Mutants of an antibody Fv modelled against the heme response regulator HssR

The target was HssR from Bacillota, in a sequence that may cover only one domain of the protein: MVKPFKLGELGARVEAHLRRENRGDSGSTAKFFDSLAINYDKRQVSYQDKEIPLTKKEFDIVELLTRNPGQVFDKERIYEVIWGYDGEGNSSIIVEHIRRIRKKFMEYTEKNYIETVWGIGYKWEN

The starting binder was an Fv with these heavy-chain and light-chain variable domains: VH: EVQLVESGGGLVKPGGSLRLSCAASGFDFDDDALSWVRQTPEKRLEWVATIDLNPSKKYFPDSVQGRFTISRDNAKNSLYLQMNSLRAEDTAVYYCARQDGLTLDNYFDSWGQGTTVTVSS VL: DIVMTQTPLSLSVTPGQPASISCKSSQSLVLSNGKSFLNWYLQKPGQSPQLLIYLASKRASGVPDRFSGSGSGTDFTLKISRVEAEDVGVYYCLQAVSTKYTFGGGTKVEIK

Computed backbone of the complex, before any changes:
Amino acid sequence: MVKPFKLGELGARVEAHLRRENRGDSGSTAKFFDSLAINYDKRQVSYQDKEIPLTKKEFDIVELLTRNPGQVFDKERIYEVIWGYDGEGNSSIIVEHIRRIRKKFMEYTEKNYIETVWGIGYKWEN
Amino acid sequence: EVQLVESGGGLVKPGGSLRLSCAASGFDFDDDALSWVRQTPEKRLEWVATIDLNPSKKYFPDSVQGRFTISRDNAKNSLYLQMNSLRAEDTAVYYCARQDGLTLDNYFDSWGQGTTVTVSS
Amino acid sequence: DIVMTQTPLSLSVTPGQPASISCKSSQSLVLSNGKSFLNWYLQKPGQSPQLLIYLASKRASGVPDRFSGSGSGTDFTLKISRVEAEDVGVYYCLQAVSTKYTFGGGTKVEIK
């Protein structure tokens, strides 16, 4: 049985893989932002090896933003990408989802990864 | 009920320093951007400083850049304005104001009662 | 900085009559999403400013229907269809197109 990631060789290999994927591969399986790790295959976000529990839609938003760091997305664009033509809702639900994601991240870190661009939308920074 | 209460105003000589505080309650302080807006004796409103949800993001007009700093303590639900090298034109009523960080509509939806700063010889 | 010019500087209005306040900006207040970031505030005597209108035309919560905002780009108008005694005070426009906010000089509204 393979050792847990928090010890030794296996953890180091996983971290090295994540760093290579952050170098702009659009099909990457993971990205790493300091102590924050986004595993796209597992649909998991972790901070210092502790999982941050996100809902399906919350993860989808984090994936959109982290695959396009620095790009500003308005709430209509986020809604369109993630909810598509599912029909019945509107972009106002994005505001509450961003709030929930920020609150969950703040349980683990003081760093604010989702930044407000006032009047326009949200972006992933740092 | 949203409440913002400013304190720390007073009389200070030109070149002096003063620290203003704003105590917040009735909302989730961490979710919002916070600003200082001042009203001159001529009743003009002037924006003075903003601190974002990301506290490293701070904005100032040229008139106070380098003299004023802004900070927040989310554990105490408190906003601060450190004013240095004060000038007579800084005489005003200073308001603490809230901007809802989630709506993006970019308006000051709640204001305190203000604290008076007088810069005079 | 974006210069905001309000006219008139003051209004004296008979109760029940309309009032109109103009706000002009030195630059467009329209962002790439098509929204105009022009807000209106009222400061009643002895009170702090309160939000009336945001995004040029949207009324804030609790603001009566007699207040309406219009305009786009650089020219904006606040209208009060029938002025009441509680509407006295100083009206300010604010551009919020950037983080470097600027206010108009204010328009004082009084009852004749």
């Amino acid at each position: 049985m393979v050792k847990p990631f928090k010890l030794g060789e296996l953890g180091a290999r996983v971290e090295a893989h994540l760093r290579r994927e952050n170098r702009g591969d659009s099909g990457s399986t993971a990205k790493f932002f300091d102590s924050l790790a986004i595993n796209y295959d597992k649909r998991q976000v972790s901070y210092q090896d502790k999982e941050i529990p996100l809902t399906k839609k919350e993860f989808d938003i984090v994936e959109l933003l982290t695959r396009n760091p620095g790009q500003v997305f308005d709430k209509e664009r986020i809604y369109e990408v993630i909810w598509g033509y599912d029909g019945e809702g509107n972009s106002s639900i994005i505001v509450e989802h961003i709030r929930r994601i920020r609150k969950k991240f703040m349980e683990y870190t003081e760093k604010n990864y989702i930044e407000t661009v006032w009047g326009i939308g949200y972006k992933w920074e740092n | 009920e949203v409440q913002l209460v400013e304190s720390g105003g007073g009389l200070v000589k030109p070149g002096g320093s003063l620290r203003l505080s704003c105590a917040a309650s009735g909302f989730d302080f961490d979710d919002d951007a916070l600003s200082w807006v001042r009203q001159t004796p001529e009743k003009r409103l002037e924006w003075v400083a903003t601190i974002d949800l990301n506290p490293s993001k701070k904005y100032f007009p040229d008139s106070v850049q380098g003299r004023f700093t802004i900070s927040r303590d989310n554990a105490k639900n408190s906003l601060y304005l450190q004013m240095n090298s004060l000038r007579a034109e800084d005489t005003a009523v200073y308001y603490c104001a809230r901007q809802d960080g989630l709506t993006l509509d970019n308006y000051f939806d709640s204001w305190g009662q203000g604290t008076t700063v007088t810069v005079s010889s | 900085d974006i210069v905001m010019t309000q006219t008139p500087l003051s209004l004296s209005v008979t109760p029940g009559q309309p009032a109109s306040i103009s706000c002009k900006s030195s630059q467009s207040l329209v962002l790439s999403n098509g929204k105009s970031f022009l807000n209106w505030y009222l400061q009643k005597p002895g009170q702090s400013p309160q939000l009336l209108i945001y995004l040029a035309s949207k009324r804030a919560s609790g603001v009566p229907d007699r207040f309406s905002g219009s305009g786009s780009g650089t020219d904006f108008t606040l209208k009060i269809s029938r002025v009441e005694a509680e509407d006295v005070g100083v009206y300010y426009c604010l551009q919020a197109v950037s983080t470097k906010y600027t206010f108009g000089g204010g328009t004082k509204v009084e009852i004749k």

The target site considered here comprised helical residues (K75, V95, E96, R99, R102, K103, M106), strand residues (E115, T116, I120, G121, Y122) and loop residues (E110, K111, N112, W118, G119, E125). Each chain was numbered sequentially, without an antibody numbering scheme. All structures and effects below were computed, and no binding was measured. Each mutant was made from the best design so far and compared with it, beginning with the starting Fv, which could not be placed reliably on the target.

1. Heavy-chain N106D, in CDR-H3, was predicted to diminish binding. The mutation put a negative charge in place of a neutral amide of similar size. Neither the mutant nor its parent settled into a dependable pose, so no contact could account for the difference. The starting design was kept.

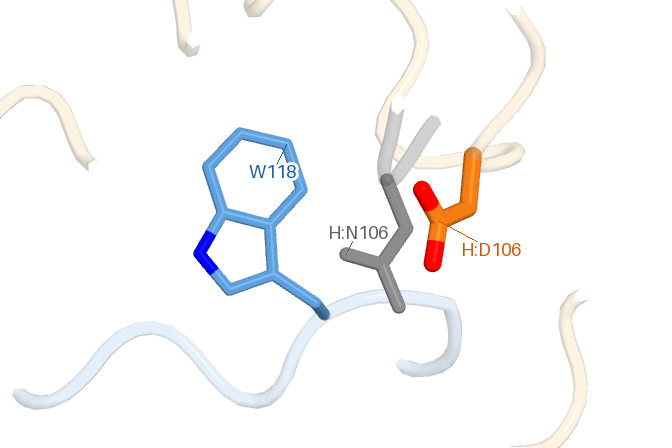
Heavy-chain N106D near target W118, with the old side chain in gray, the new one in orange and target residues in blue, as in all close-ups. Only one of the repeated predictions is pictured each time, with dashes for its possible hydrogen bonds; the description keeps to bonds found in a majority of the models.

2. The heavy-chain L102M mutant, also altered in CDR-H3, was predicted to bind more tightly. Whereas the parent had no defined position, this mutant docked with its methionine against target V95 and R99. Methionine is longer than leucine and unbranched, which may have let it lie along a helical surface formed by a valine and the hydrocarbon stem of an arginine. It became the best design so far.

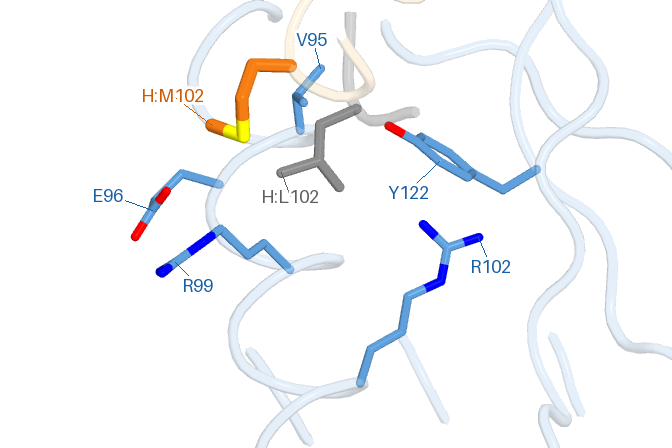
Heavy-chain L102M with target V95, E96, R99, R102 and Y122.

3. Together, heavy-chain D30S (CDR-H1) and N106P (CDR-H3) were predicted to boost binding. Heavy-chain residue 30 exchanged a salt bridge with target K103 for a hydrogen bond to the same lysine, and the proline rested against target W118, as the asparagine had. The gain came although heavy-chain D28 and D31 lost their salt bridges to target R99. Proline may have stiffened the loop while offering a nonpolar face to the tryptophan, but the two mutations were not separated. Both were carried forward.

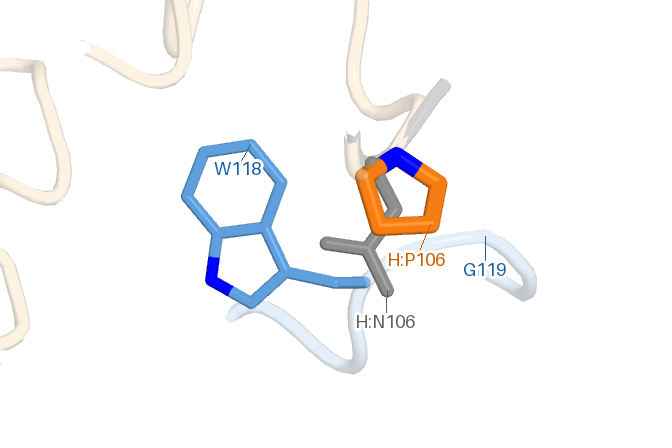
Heavy-chain N106P with target W118 and G119.

4. A mutant combining heavy-chain D105T (CDR-H3) with light-chain F37M (CDR-L1) was predicted to bind more weakly. The aspartate had grazed target W118 and G119, whereas the threonine grazed only W118. The methionine lay against target G119, as the phenylalanine had. These small differences did not clearly explain the loss, and neither mutation was kept.

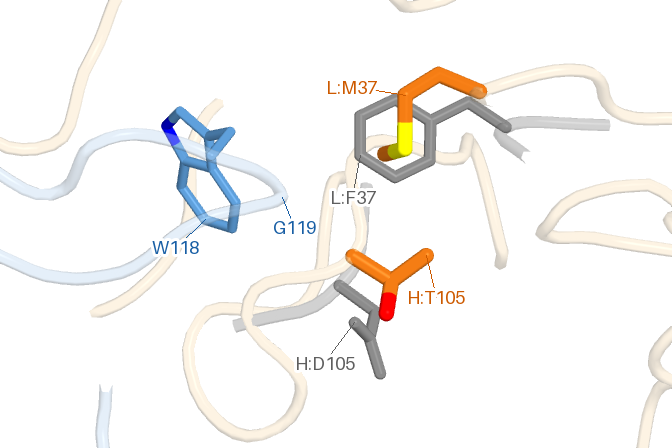
Light-chain F37M and heavy-chain D105T with target W118 and G119.

5. Heavy-chain G101P with M102L, both in CDR-H3, was predicted to diminish binding sharply. The glycine had lightly touched target V95 and W118, and the proline reached only V95. The restored leucine merely brushed target K75 and V95, giving up the methionine's close fit against V95 and R99. New packing between heavy-chain L104 and target G121 did not compensate. The result agreed with the advantage of methionine in mutant 2, although proline may also have distorted the loop. The mutant was discarded.

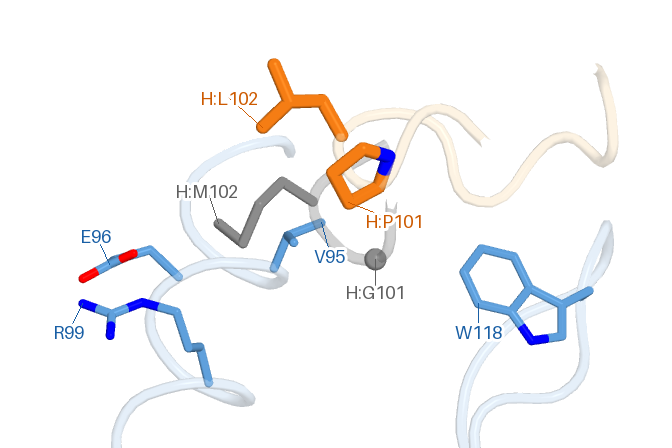
Heavy-chain M102L and G101P with target V95, E96, R99 and W118.

6. Tighter binding was predicted for light-chain F37L (CDR-L1) combined with light-chain Y101F (CDR-L3). The leucine gave up the phenylalanine's contact with target G119, and light-chain L31 came to rest against that glycine instead. Light-chain residue 101 had no persistent contact with the target in either form, and heavy-chain L104 lost its packing against target K75. The smaller side chain at light-chain position 37 may have let CDR-L1 settle differently, but the contacts did not establish a cause. This became the best design so far.

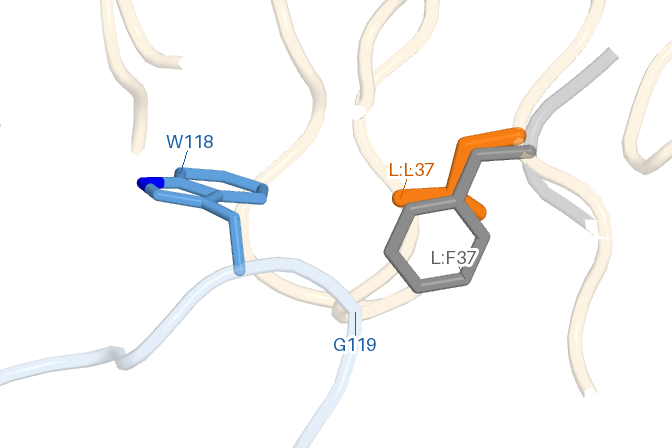
Light-chain F37L with target W118 and G119.

7. Heavy-chain A33W (CDR-H1) and N54D (CDR-H2) were jointly predicted to boost binding. The alanine had contacted only target W118, while the much broader tryptophan covered T116 as well. The asparagine had lain against target N112; the aspartate kept that contact, hydrogen-bonded to the N112 backbone and reached target K111, whose positive charge should suit it. Nearby, heavy-chain D52 moved its hydrogen bond from target W118 to N112, heavy-chain L53 gained packing against target M106 and N112, and heavy-chain Q99 left target W118. The pair thus appeared to seat CDR-H2 more fully on the target loop around N112, and both mutations were retained.

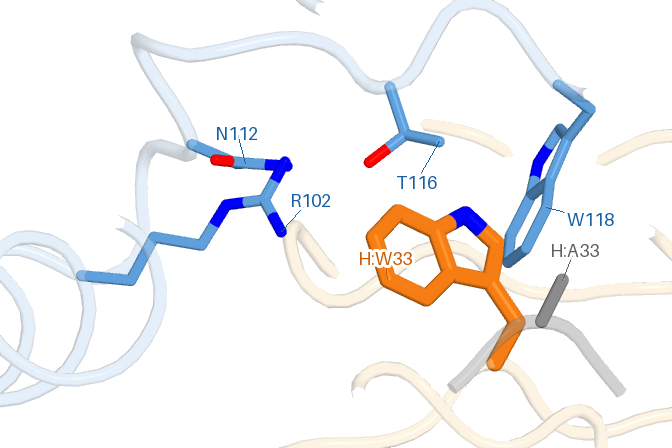
Heavy-chain A33W with target R102, N112, T116 and W118.

8. Heavy-chain T103S (CDR-H3) with light-chain A96M (CDR-L3) left predicted binding about the same. Serine, like threonine, only skimmed target V95 and W118, so the missing methyl group had apparently contributed little. Light-chain residue 96 made no lasting contact as either alanine or methionine. Mutant 7 remained the best design so far.

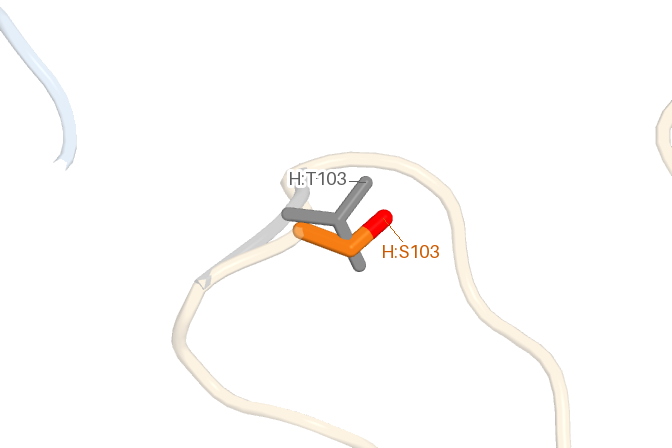
Heavy-chain T103S, with no target residue close enough to be drawn.

9. Pairing heavy-chain T103S with heavy-chain Y107R, also in CDR-H3, made no appreciable difference to predicted binding. The serine again kept marginal contacts with target V95 and W118. Neither tyrosine nor arginine engaged the target consistently, which probably explains why so large a chemical change was tolerated. The mutations were not carried forward.

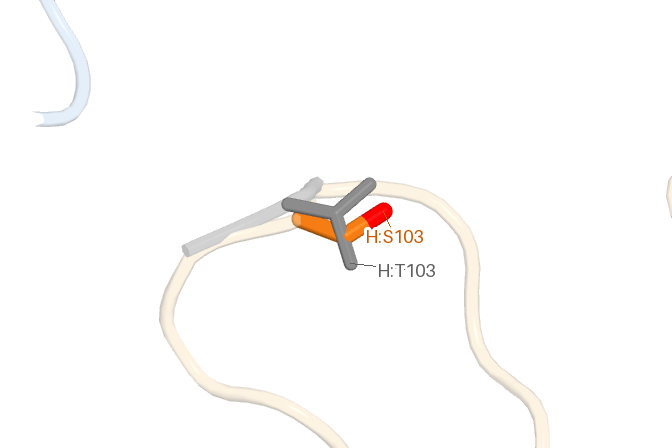
Heavy-chain T103S, shown without target residues because none lay close enough.

10. The CDR-H3 mutant bearing heavy-chain D100Y and T103W was predicted to bind far more weakly. The aspartate had been in slight contact with target W118, and the threonine with V95 and W118. With large aromatic residues at both positions, the Fv could no longer be docked with confidence. The rings may have crowded the interface or reshaped the loop, but without a reliable structure neither could be singled out. Both were rejected.

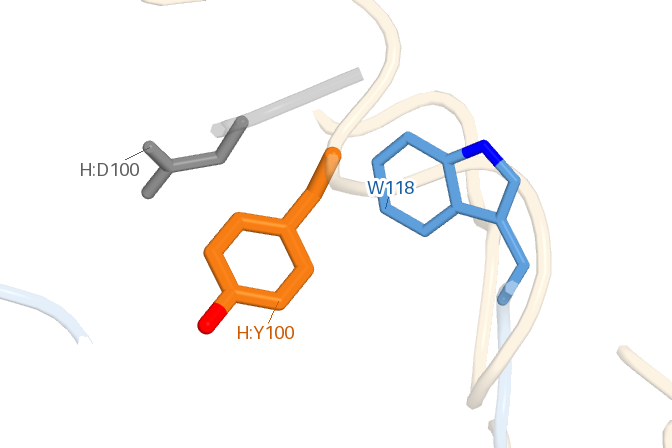
Heavy-chain D100Y near target W118, with the mutant laid onto the earlier design's pose.

11. Reverting two CDR-H1 positions, through heavy-chain S30D and W33A, was predicted to diminish binding greatly. The aspartate regained its salt bridge with target K103, but heavy-chain D31 lost its own to that lysine. The alanine kept contact with target W118 and lost T116. Heavy-chain D52 switched from target N112 back to W118, heavy-chain Q99 returned to W118, and heavy-chain L53 left target M106. Much of the rearrangement in mutant 7 was therefore undone with heavy-chain D54 still present. This suggested that the tryptophan supported that arrangement, although S30D may have shared in the loss. The reversions were dropped.

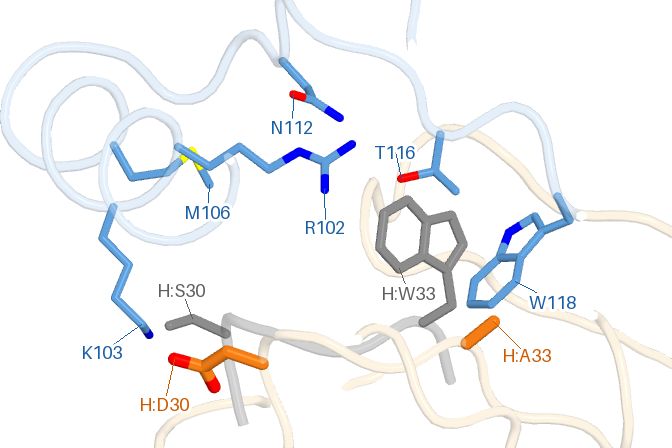
Heavy-chain W33A and S30D with target R102, K103, M106, N112, T116 and W118.

12. Heavy-chain T103S alone was predicted to leave binding essentially unchanged. The faint contacts with target V95 and W118 persisted, indicating that either small hydroxyl side chain served. This also implied that the accompanying mutations in mutants 8 and 9 had been close to neutral. Threonine was retained.

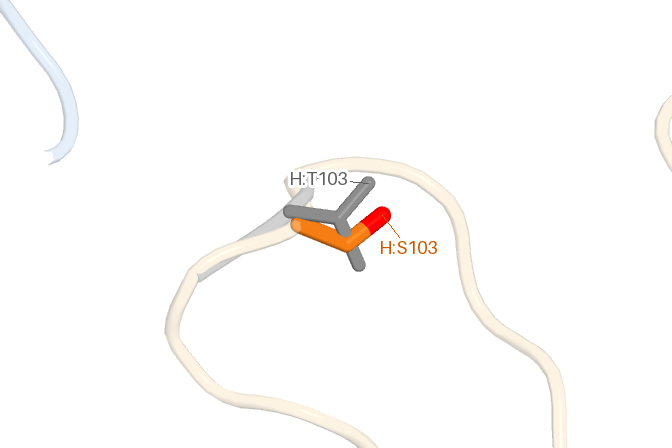
Heavy-chain T103S, with no target residue near enough to appear.

13. Much weaker binding was predicted for heavy-chain L53V (CDR-H2) with L104Y (CDR-H3). Heavy-chain L53 had nestled against target R102, M106 and N112, and the shorter valine held none of these contacts. The tyrosine kept the leucine's packing against target K75, G121 and Y122 and its backbone hydrogen bond with G119. It added packing against target D74, G119 and I120 and a hydrogen bond to the K75 backbone. Elsewhere, heavy-chain W33, D52 and P55 lost their respective contacts with target T116, N112 and E110. Broader contact by CDR-H3 thus did not offset the loosening around CDR-H2, which could have arisen from the short valine, the bulky tyrosine or both. Neither was kept.

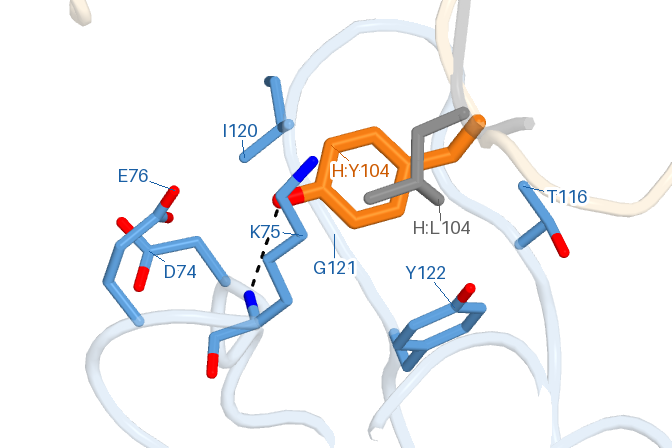
Heavy-chain L104Y with target D74, K75, E76, T116, I120, G121 and Y122.

14. The single CDR-H2 mutation heavy-chain P55Y was predicted to diminish binding severely. The proline had sat against target E110, whereas the tyrosine only brushed target M106. The disruption spread: heavy-chain W33 lost target T116, heavy-chain D52 its hydrogen bond to target N112, and heavy-chain L53 its packing against target M106. The compact, rigid proline probably held the loop in a shape that positioned its neighbours, and it was retained.

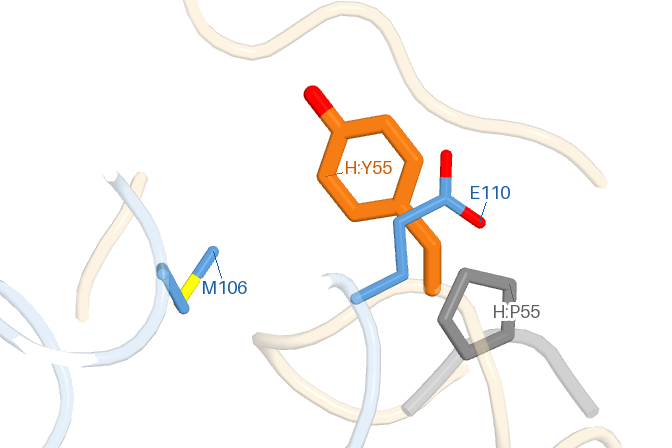
Heavy-chain P55Y with target M106 and E110.

15. The mutant with heavy-chain P55G (CDR-H2) and light-chain K35R (CDR-L1) was predicted to bind more weakly. Glycine lost the contact with target E110, and heavy-chain W33, D52 and L53 lost the same contacts as in mutant 14, while heavy-chain Q99 moved onto target W118. The arginine preserved the lysine's hydrogen bond to the target G119 backbone and formed a salt bridge with target E76, but no longer lay against G119. Similar losses with a large and a minimal replacement supported a structural role for the proline, although the effect of K35R was not isolated. The mutant was not adopted.

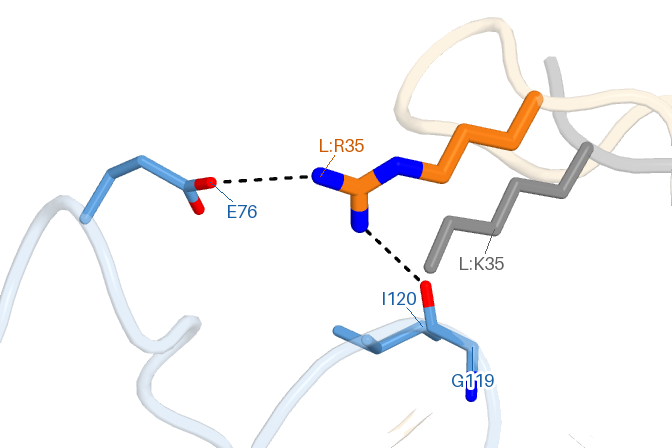
Light-chain K35R with target E76, G119 and I120.

The best design overall was mutant 7, which carried heavy-chain D30S, A33W, N54D, L102M and N106P and light-chain F37L and Y101F. It had a confidently modelled interface and was predicted to bind far more tightly than the starting Fv.

Its sequences were: VH: EVQLVESGGGLVKPGGSLRLSCAASGFDFSDDWLSWVRQTPEKRLEWVATIDLDPSKKYFPDSVQGRFTISRDNAKNSLYLQMNSLRAEDTAVYYCARQDGMTLDPYFDSWGQGTTVTVSS VL: DIVMTQTPLSLSVTPGQPASISCKSSQSLVLSNGKSLLNWYLQKPGQSPQLLIYLASKRASGVPDRFSGSGSGTDFTLKISRVEAEDVGVYYCLQAVSTKFTFGGGTKVEIK

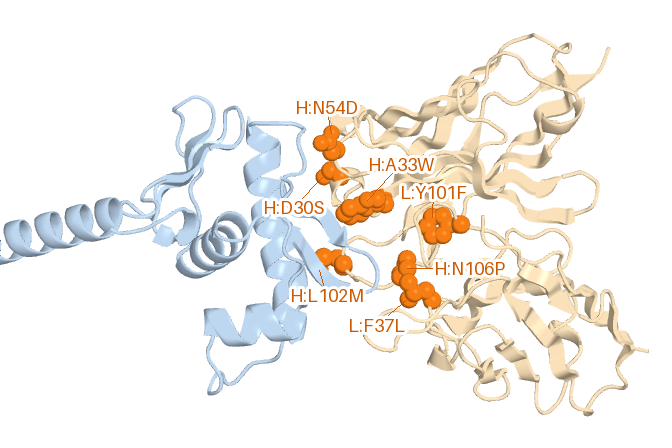
The whole final complex, with the target in pale blue, the binder in pale orange and side chains that differ from the start as orange spheres.

On the target's helical surface, the predictions favored a long, flexible nonpolar side chain, heavy-chain M102, against V95, E96 and R99. The basic target residues there had acidic or polar partners: heavy-chain D28, S30 and D31 met K103, and D31 also bridged to R99. Target T116 and W118 suited a broad aromatic residue, heavy-chain W33, with heavy-chain P106 also against W118.

Around target N112, the favored designs had aspartates at heavy-chain positions 52 and 54 for hydrogen bonding, a leucine at 53 to reach target R102 and M106, and a proline at 55. Heavy-chain K57 bonded to the target N112 backbone and paired with target E115 and E125. The backbone of target G119 took hydrogen bonds from heavy-chain L104 and light-chain N33 and K35, while heavy-chain L104 and light-chain L31 supplied nonpolar packing nearby.

The predictions disfavored replacing heavy-chain P55. They also disfavored the heavy-chain pairs D100Y with T103W, G101P with M102L, S30D with W33A, and L53V with L104Y. In these mutants, new salt bridges or wider packing elsewhere never made up for losing the contacts of CDR-H2 and heavy-chain W33.